# Reshaping a nanobody against an Alistipes DUF1573 protein

The target is a DUF1573 domain-containing protein from an unclassified Alistipes, possibly just one domain of it.

Target sequence: MHGSTDTLRFGRLGSGEIAVLRFQLENTSAKPLVILSTQRSCGCISLDHDAQPLAPGQARTLEMTFDSRGEYGWQLKRMDLILSGAQKPLRIFVEADIE

Starting nanobody: QVQLVESGGGLVQAGGSLRLSCAASGRTISDYDVGWFRQAPGKEREIVGAILRLGGRTYYADSVRGRVTISRDYAQNTVYLQMNSLKPEDTAVYYCAAPRQLGGYTRIIPENFAYWGQGTQVTVSS

Predicted structure:
Amino acid sequence: MHGSTDTLRFGRLGSGEIAVLRFQLENTSAKPLVILSTQRSCGCISLDHDAQPLAPGQARTLEMTFDSRGEYGWQLKRMDLILSGAQKPLRIFVEADIE
Amino acid sequence: QVQLVESGGGLVQAGGSLRLSCAASGRTISDYDVGWFRQAPGKEREIVGAILRLGGRTYYADSVRGRVTISRDYAQNTVYLQMNSLKPEDTAVYYCAAPRQLGGYTRIIPENFAYWGQGTQVTVSS
């Protein structure tokens, strides 16, 4: 995957705020791409995905959400996407500074 | 530009239920994140909840979590706020709103929302 960034930067959030950041997932392979599952380092981040295959050369907009309730200070989180046909997960870092 | 009109407010006894509607015109409501906000007399406008445009994920303020549900009806171009177990402290003017942002980032706070309805009054008596 070569989306728009390896790190999604939510910037400054007030504690108790919810924020959404959208990014592109592009299939640069020659075969259909399916997101099989996700694994996250924190329940504070979420990513909804469907199982519909992404054709070669196509891109799909995904939504990452950060729920800052109960969090304070600088945060670096990780979302791993398990992809069909890939030996390694696609790792997305999520950064925010919670006030 | 999207235009939003709230309806369904009124007077209800504590413990009751009410469904608010946010009808959209000019644009398709599902193209927007939609937030429900409320403002009680003498207080700042605060988030009640939101429904996101992709996937339809919902978020609710802690003060209402478990008591409200946000949903969409694509055929009627409308977003709903179902409120149950209403309390006197839920008395407020309720607004639906949508952001203008095109860059794909939205904090779910009133300052990031550009399109607002005129509001509908909800009054919960004890």

The site lies mostly on strands, mixing hydrophobic residues (Ile18, Val20, Leu21) with charged ones (Glu17, Arg22, Asp48, Glu63). All structures and binding effects here are predicted by computation, not measured.

Numbering is sequential along each chain, not by an antibody scheme. Replacements are in the binder, and contacts name the binder's residue first, then its target partners. Each candidate is built from and compared with the best design so far.

## D33E + Y105W + I108L

Asp33 in CDR1 forms a salt bridge with Arg22. In CDR3, Tyr105 lies against Phe10, Ala19 and Leu21, and Ile108 pairs backbones with Ile18. Do these replacements make the binder stick better?

No, predicted binding is far worse, with no reliable placement on the target. Tryptophan may be too bulky, but no single replacement can be blamed.

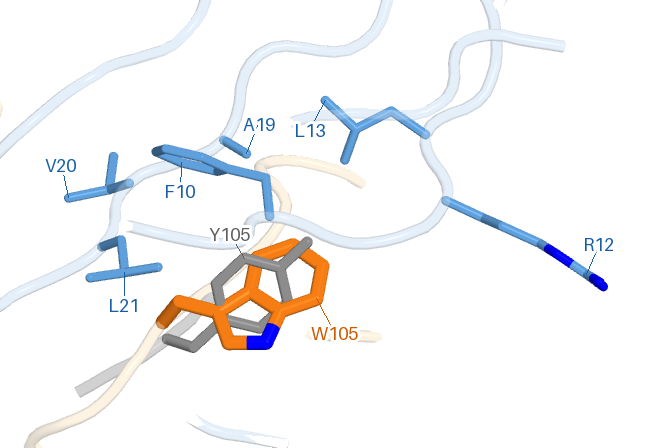
Y105W near target Phe10, Ala19 and Leu21, with the old side chain gray, the new one orange and target residues blue. Throughout, dashed lines are the polar contacts of just the one model drawn; the description keeps to bonds found in a majority of the models.

## G104D + Y105I

In CDR3, Gly104 pairs backbones with Arg22, while Tyr105 hydrogen-bonds to Phe10's backbone. Does this variant lose affinity?

No, it gains predicted affinity, and both replacements are kept. Asp104 retains the pairing, Ile105 rests against Phe10 and Leu21, and Arg57 gains hydrogen bonds to Ser46 and Glu63's backbone. A compact hydrophobic side chain may suit this patch, though the credit cannot be divided.

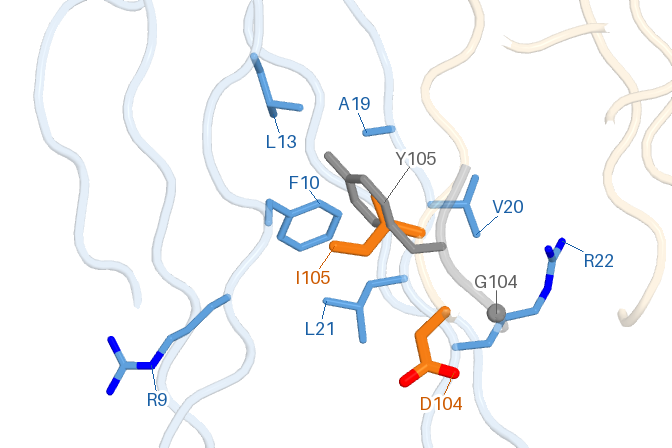
Y105I and G104D near target Phe10, Leu21 and Arg22.

## D104Q + I105S + T106V

Asp104 and Thr106 pair backbones with Arg22 and Val20, and Ile105 covers Phe10 and Leu21. Is binding preserved?

No, it is predicted to fall. Both pairings survive, but Ser105 only grazes Val20 and Leu21. The small polar side chain probably gives up useful hydrophobic contact.

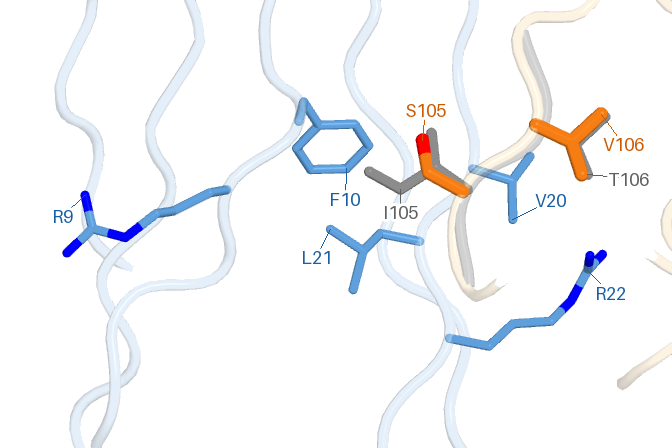
T106V and I105S near target Phe10, Val20 and Leu21.

## D104E + T106D + R107N

Asp104 and Thr106 bond through their backbones, while Arg107 touches Leu13 and makes a salt bridge with Glu17. How would you describe the impact?

Strongly negative, most likely: no dependable complex emerges. Losing the positive charge and placing an acid near the target's hydrophobic Val20 could both contribute.

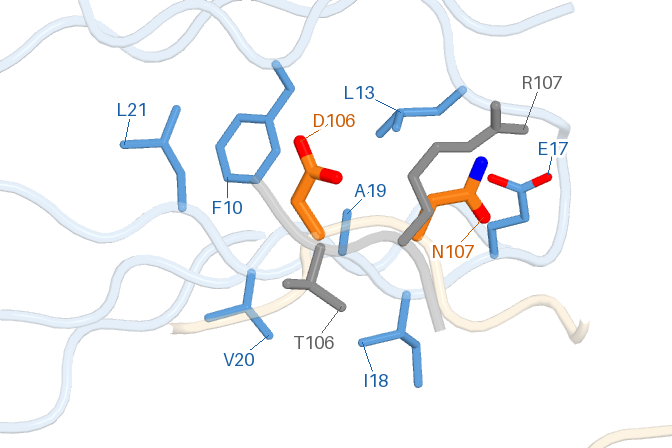
R107N and T106D near target Glu17 and Val20, overlaid on the earlier design's pose.

## R57T + Y59D + I105L

In CDR2, Arg57 bonds to Ser46 and Glu63, and Tyr59 lies against Ile18 and hydrogen-bonds to Thr65. Ile105 contacts Phe10 and Leu21. Good or bad for binding?

Very bad, by prediction, and the binder's position becomes uncertain. The shorter CDR2 side chains may fail to reach their partners.

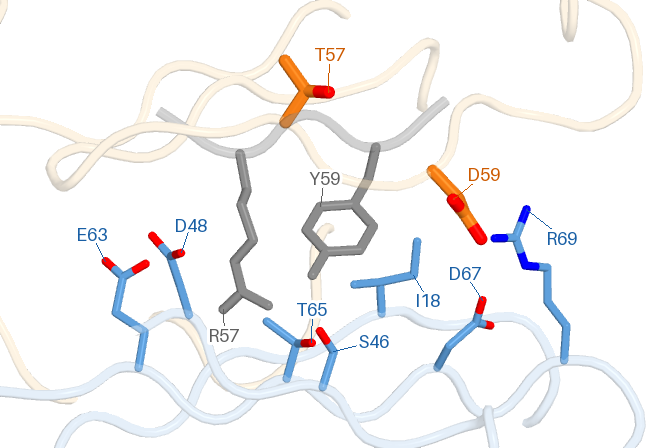
R57T and Y59D near target Ile18, Glu63 and Thr65, overlaid on the earlier design's pose.

## L52I + D104S + I105F

Leu52 in CDR2 touches Val20 and Glu63, Asp104 pairs with Arg22, and Ile105 meets Phe10 and Leu21. Has binding improved?

No, modelled binding has declined. Phe105 adds Ala19 contact, but Ile52 loses Glu63, and Arg57 trades its hydrogen bonds for a salt bridge with Asp48. The disturbance in CDR2 may outweigh the extra packing.

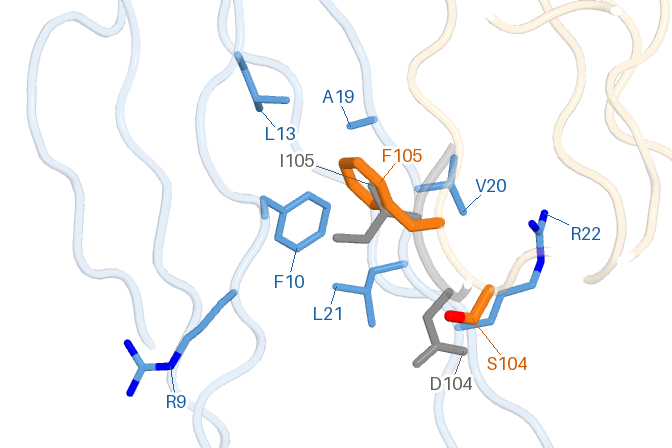
I105F and D104S near target Phe10, Ala19, Leu21 and Arg22.

## G55R + R57F + I109T

Gly55 in CDR2 skims Asp48 and Glu63, Arg57 bonds to Ser46 and Glu63, and Ile109 in CDR3 touches Glu17. Does this combination stick better?

No, predicted binding stays roughly level, and nothing is kept. Phe57 contacts only Asp48, but Arg55 bonds to Asp50 and Thr61's backbone, perhaps compensating. Thr109 still touches Glu17.

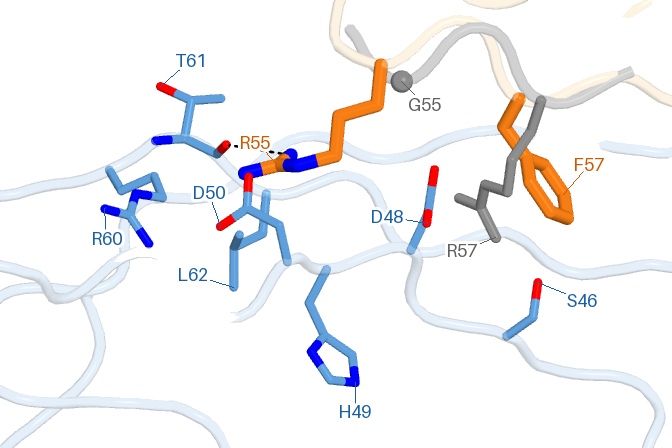
R57F and G55R near target Asp48, Asp50 and Thr61.

## R53L + D104Y + T106L

Arg53 in CDR2 sits against the like-charged Arg22, while Asp104 and Thr106 pair with the target's strand. Does this variant lose affinity?

No, computed affinity is about the same, so the best design so far stands. Leu53 makes little contact, Tyr104 adds Leu21, and both pairings persist. Bonding through the backbone may explain why these CDR3 positions tolerate such different side chains.

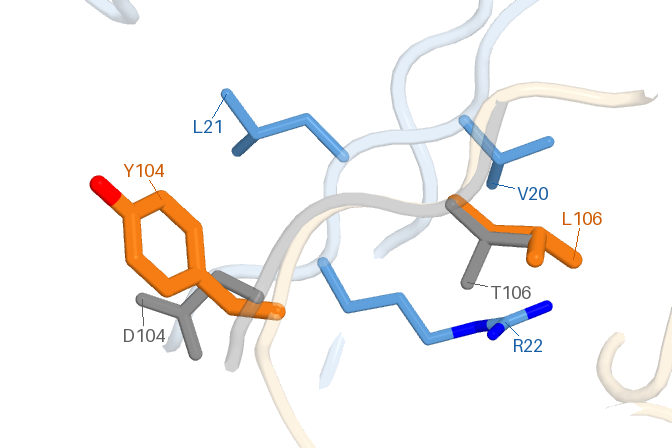
D104Y and T106L near target Val20, Leu21 and Arg22.

## G55N + I105P + I109L

Gly55 has only slight contact, Ile105 meets Phe10 and Leu21, and Ile109 touches Glu17. Is binding preserved?

No, it is predicted to drop sharply, without a trustworthy pose. Proline lacks an amide hydrogen and restricts the backbone, so it may distort the paired stretch of CDR3.

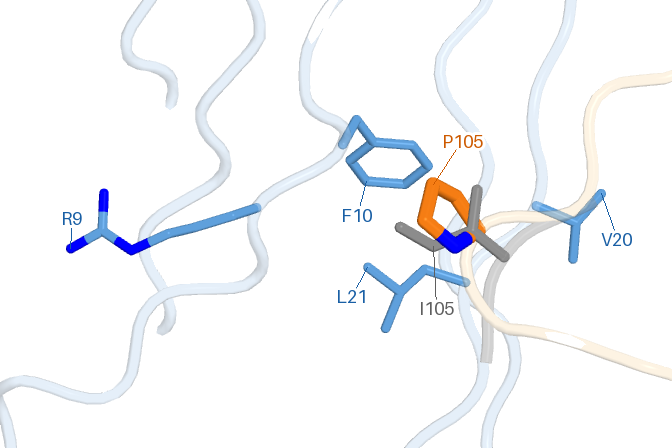
I105P near target Phe10, Val20 and Leu21.

## D33L + L54R + D104F

Asp33 and Asp104 bond to Arg22, and Leu54 in CDR2 lies against Thr61 and Glu63. What is the impact on binding?

Very negative, most likely. Leu33 touches Val20 and Phe104 keeps its pairing, while Arg54 shifts to a salt bridge with Asp50, close to the positive Arg60. That repulsion and Arg57's lost contacts may contribute.

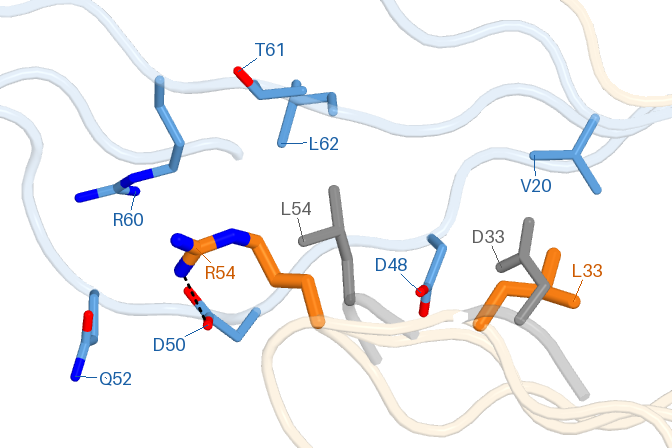
L54R and D33L near target Val20, Asp50 and Arg60.

## L52R + R57H + Y59F

Leu52 touches Val20 and Glu63, Arg57 bonds to Ser46 and Glu63, and Tyr59 hydrogen-bonds to Thr65. Good or bad for binding?

Very bad in the prediction, which cannot place the binder with confidence. Possible causes include a charge against the target's Val20 and the loss of tyrosine's hydroxyl.

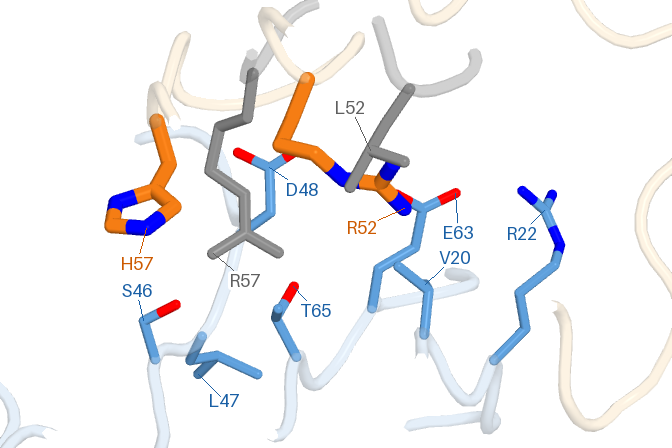
R57H and L52R near target Val20, Ser46 and Glu63.

## R57N + I108L

Arg57 reaches Ser46, Leu47, Asp48 and Glu63, and Ile108 pairs with and leans on Ile18. Has binding improved?

No, predicted binding has declined steeply. Leu108 keeps the Ile18 contacts, but Asn57 only touches Asp48. Losing arginine's bonds with nothing in exchange is the likelier cause.

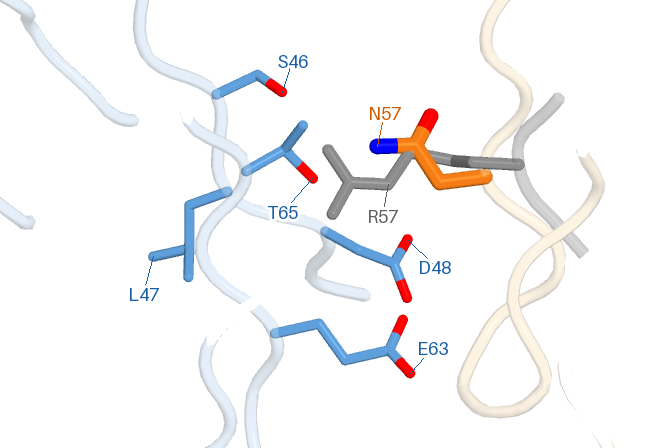
R57N near target Ser46, Asp48 and Glu63.

## L102T + T106V + I108L

In CDR3, Leu102 has no lasting target contact, while Thr106 and Ile108 pair backbones with Val20 and Ile18. Do these replacements make the binder stick better?

Yes, predicted binding improves, and all three are carried forward. Their contacts are unchanged and do not explain the gain, although framework Arg65 is no longer near the like-charged Arg69.

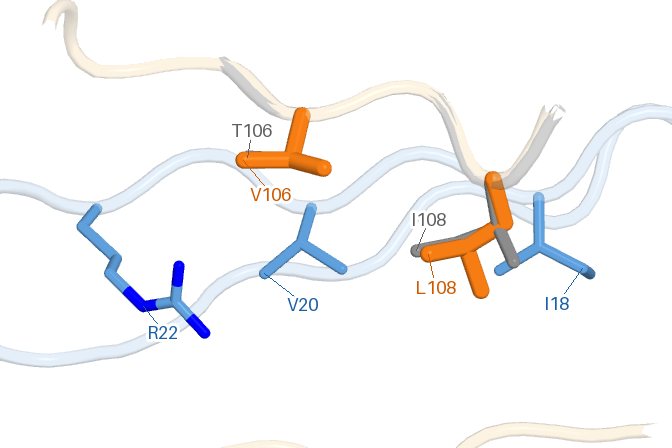
T106V and I108L near target Ile18 and Val20.

## R57N + R107K

Arg57 bonds to Ser46 and Glu63, and Arg107 touches Leu13 and bridges to Glu17. Does this variant lose affinity?

Yes, the predicted loss is large. Asn57 again only touches Asp48, and Lys107 bonds to Arg12's backbone but misses Glu17. Giving up both salt bridges probably costs too much in this setting.

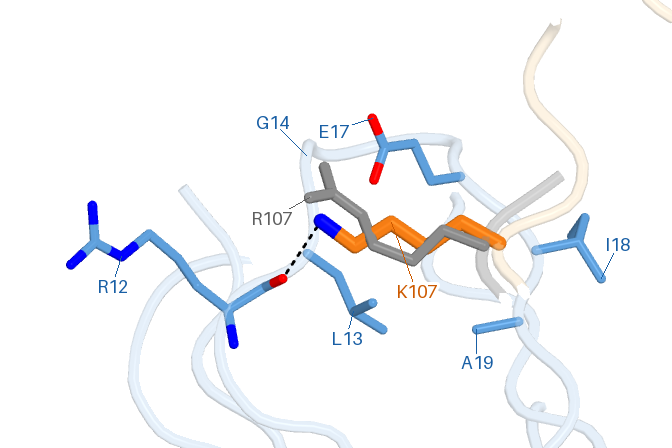
R107K near target Arg12, Leu13 and Glu17.

## R53Y + R57K + R107M

Arg53 lies against Arg22, while Arg57 and Arg107 form salt bridges with Glu63 and Glu17. Is binding preserved?

No, it is predicted to be greatly reduced, with no credible docking. Methionine cannot form a salt bridge, but the other replacements may matter too.

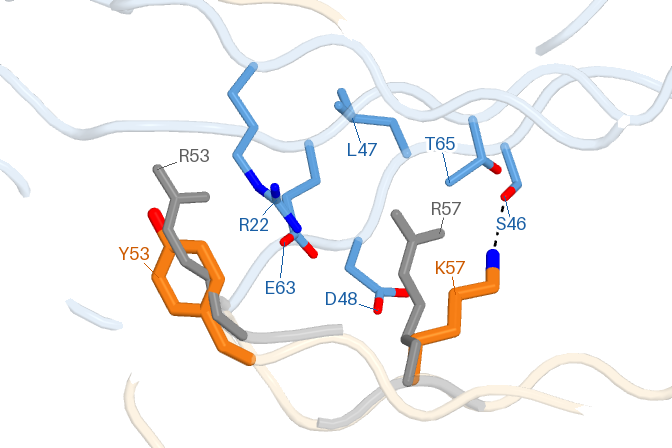
R57K and R53Y near target Arg22, Asp48 and Glu63.

## D33I + R57N + R107K

Asp33 bridges to Arg22 but sits near the like-charged Glu63. Arg57 bonds to Ser46 and Glu63, and Arg107 to Glu17. How would you describe the impact?

Positive, most likely, and all three are kept. Ile33 nestles against Val20 and Glu63, Asn57 hydrogen-bonds to Ser46, Leu47 and Asp48, and Lys107 reaches Glu17 and Arg12's backbone. Arg53 leaves Arg22 and makes a salt bridge with Glu63.

Only D33I separates this candidate from R57N + R107K, so it makes the difference in this background. Replacing the acid with a hydrophobic side chain may let CDR2 settle differently.

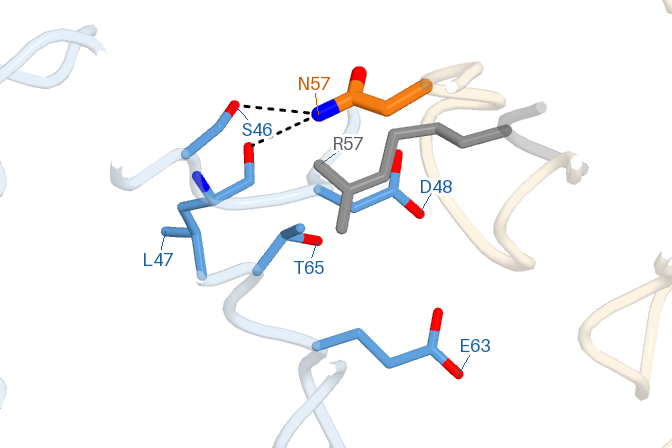
R57N near target Ser46, Leu47 and Asp48.

## R53Y + Y59G + D104S

Arg53 now bonds to Asp48, Thr61 and Glu63, Tyr59 contacts Ile18 and Thr65, and Asp104 pairs with Arg22. Good or bad for binding?

Very bad, as modelled, and no convincing pose is found. Losing arginine's charge and Tyr59's ring could each weaken CDR2's hold.

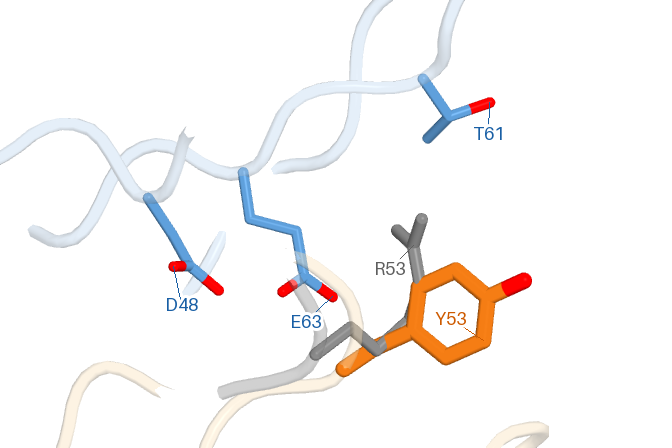
R53Y near target Asp48, Thr61 and Glu63.

## What this target wants

The best design overall carries D33I + R57N + L102T + G104D + Y105I + T106V + R107K + I108L. It has a confidently modelled interface and is predicted to bind far better than the start.

Final sequence: QVQLVESGGGLVQAGGSLRLSCAASGRTISDYIVGWFRQAPGKEREIVGAILRLGGNTYYADSVRGRVTISRDYAQNTVYLQMNSLKPEDTAVYYCAAPRQTGDIVKLIPENFAYWGQGTQVTVSS

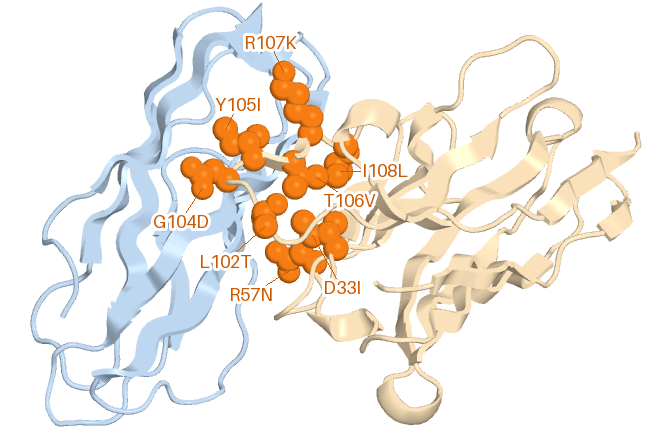
The final complex, with the target pale blue, the binder pale orange and side chains that differ from the start as orange spheres.

The predictions favor a CDR3 whose positions 104, 106 and 108 pair backbones with the target's Arg22, Val20 and Ile18. They favor a compact hydrophobic side chain at 105, against Phe10 and Leu21, and a positive one at 107 that reaches Glu17.

Elsewhere they favor Ile33 and Leu52 against Val20, Arg53 bridging to Glu63, and Tyr59 against Ile18 and Thr65. CDR2's backbone bonds to Asp48, and framework Asp62 bridges to Arg69. Asn57 is favored only in the candidate that also has Ile33.

The predictions argue against proline or serine at 105, an uncharged 107, replacing Tyr59, and removing position 57's bonds without compensation. Each warning rests on combined replacements, so it remains an inference.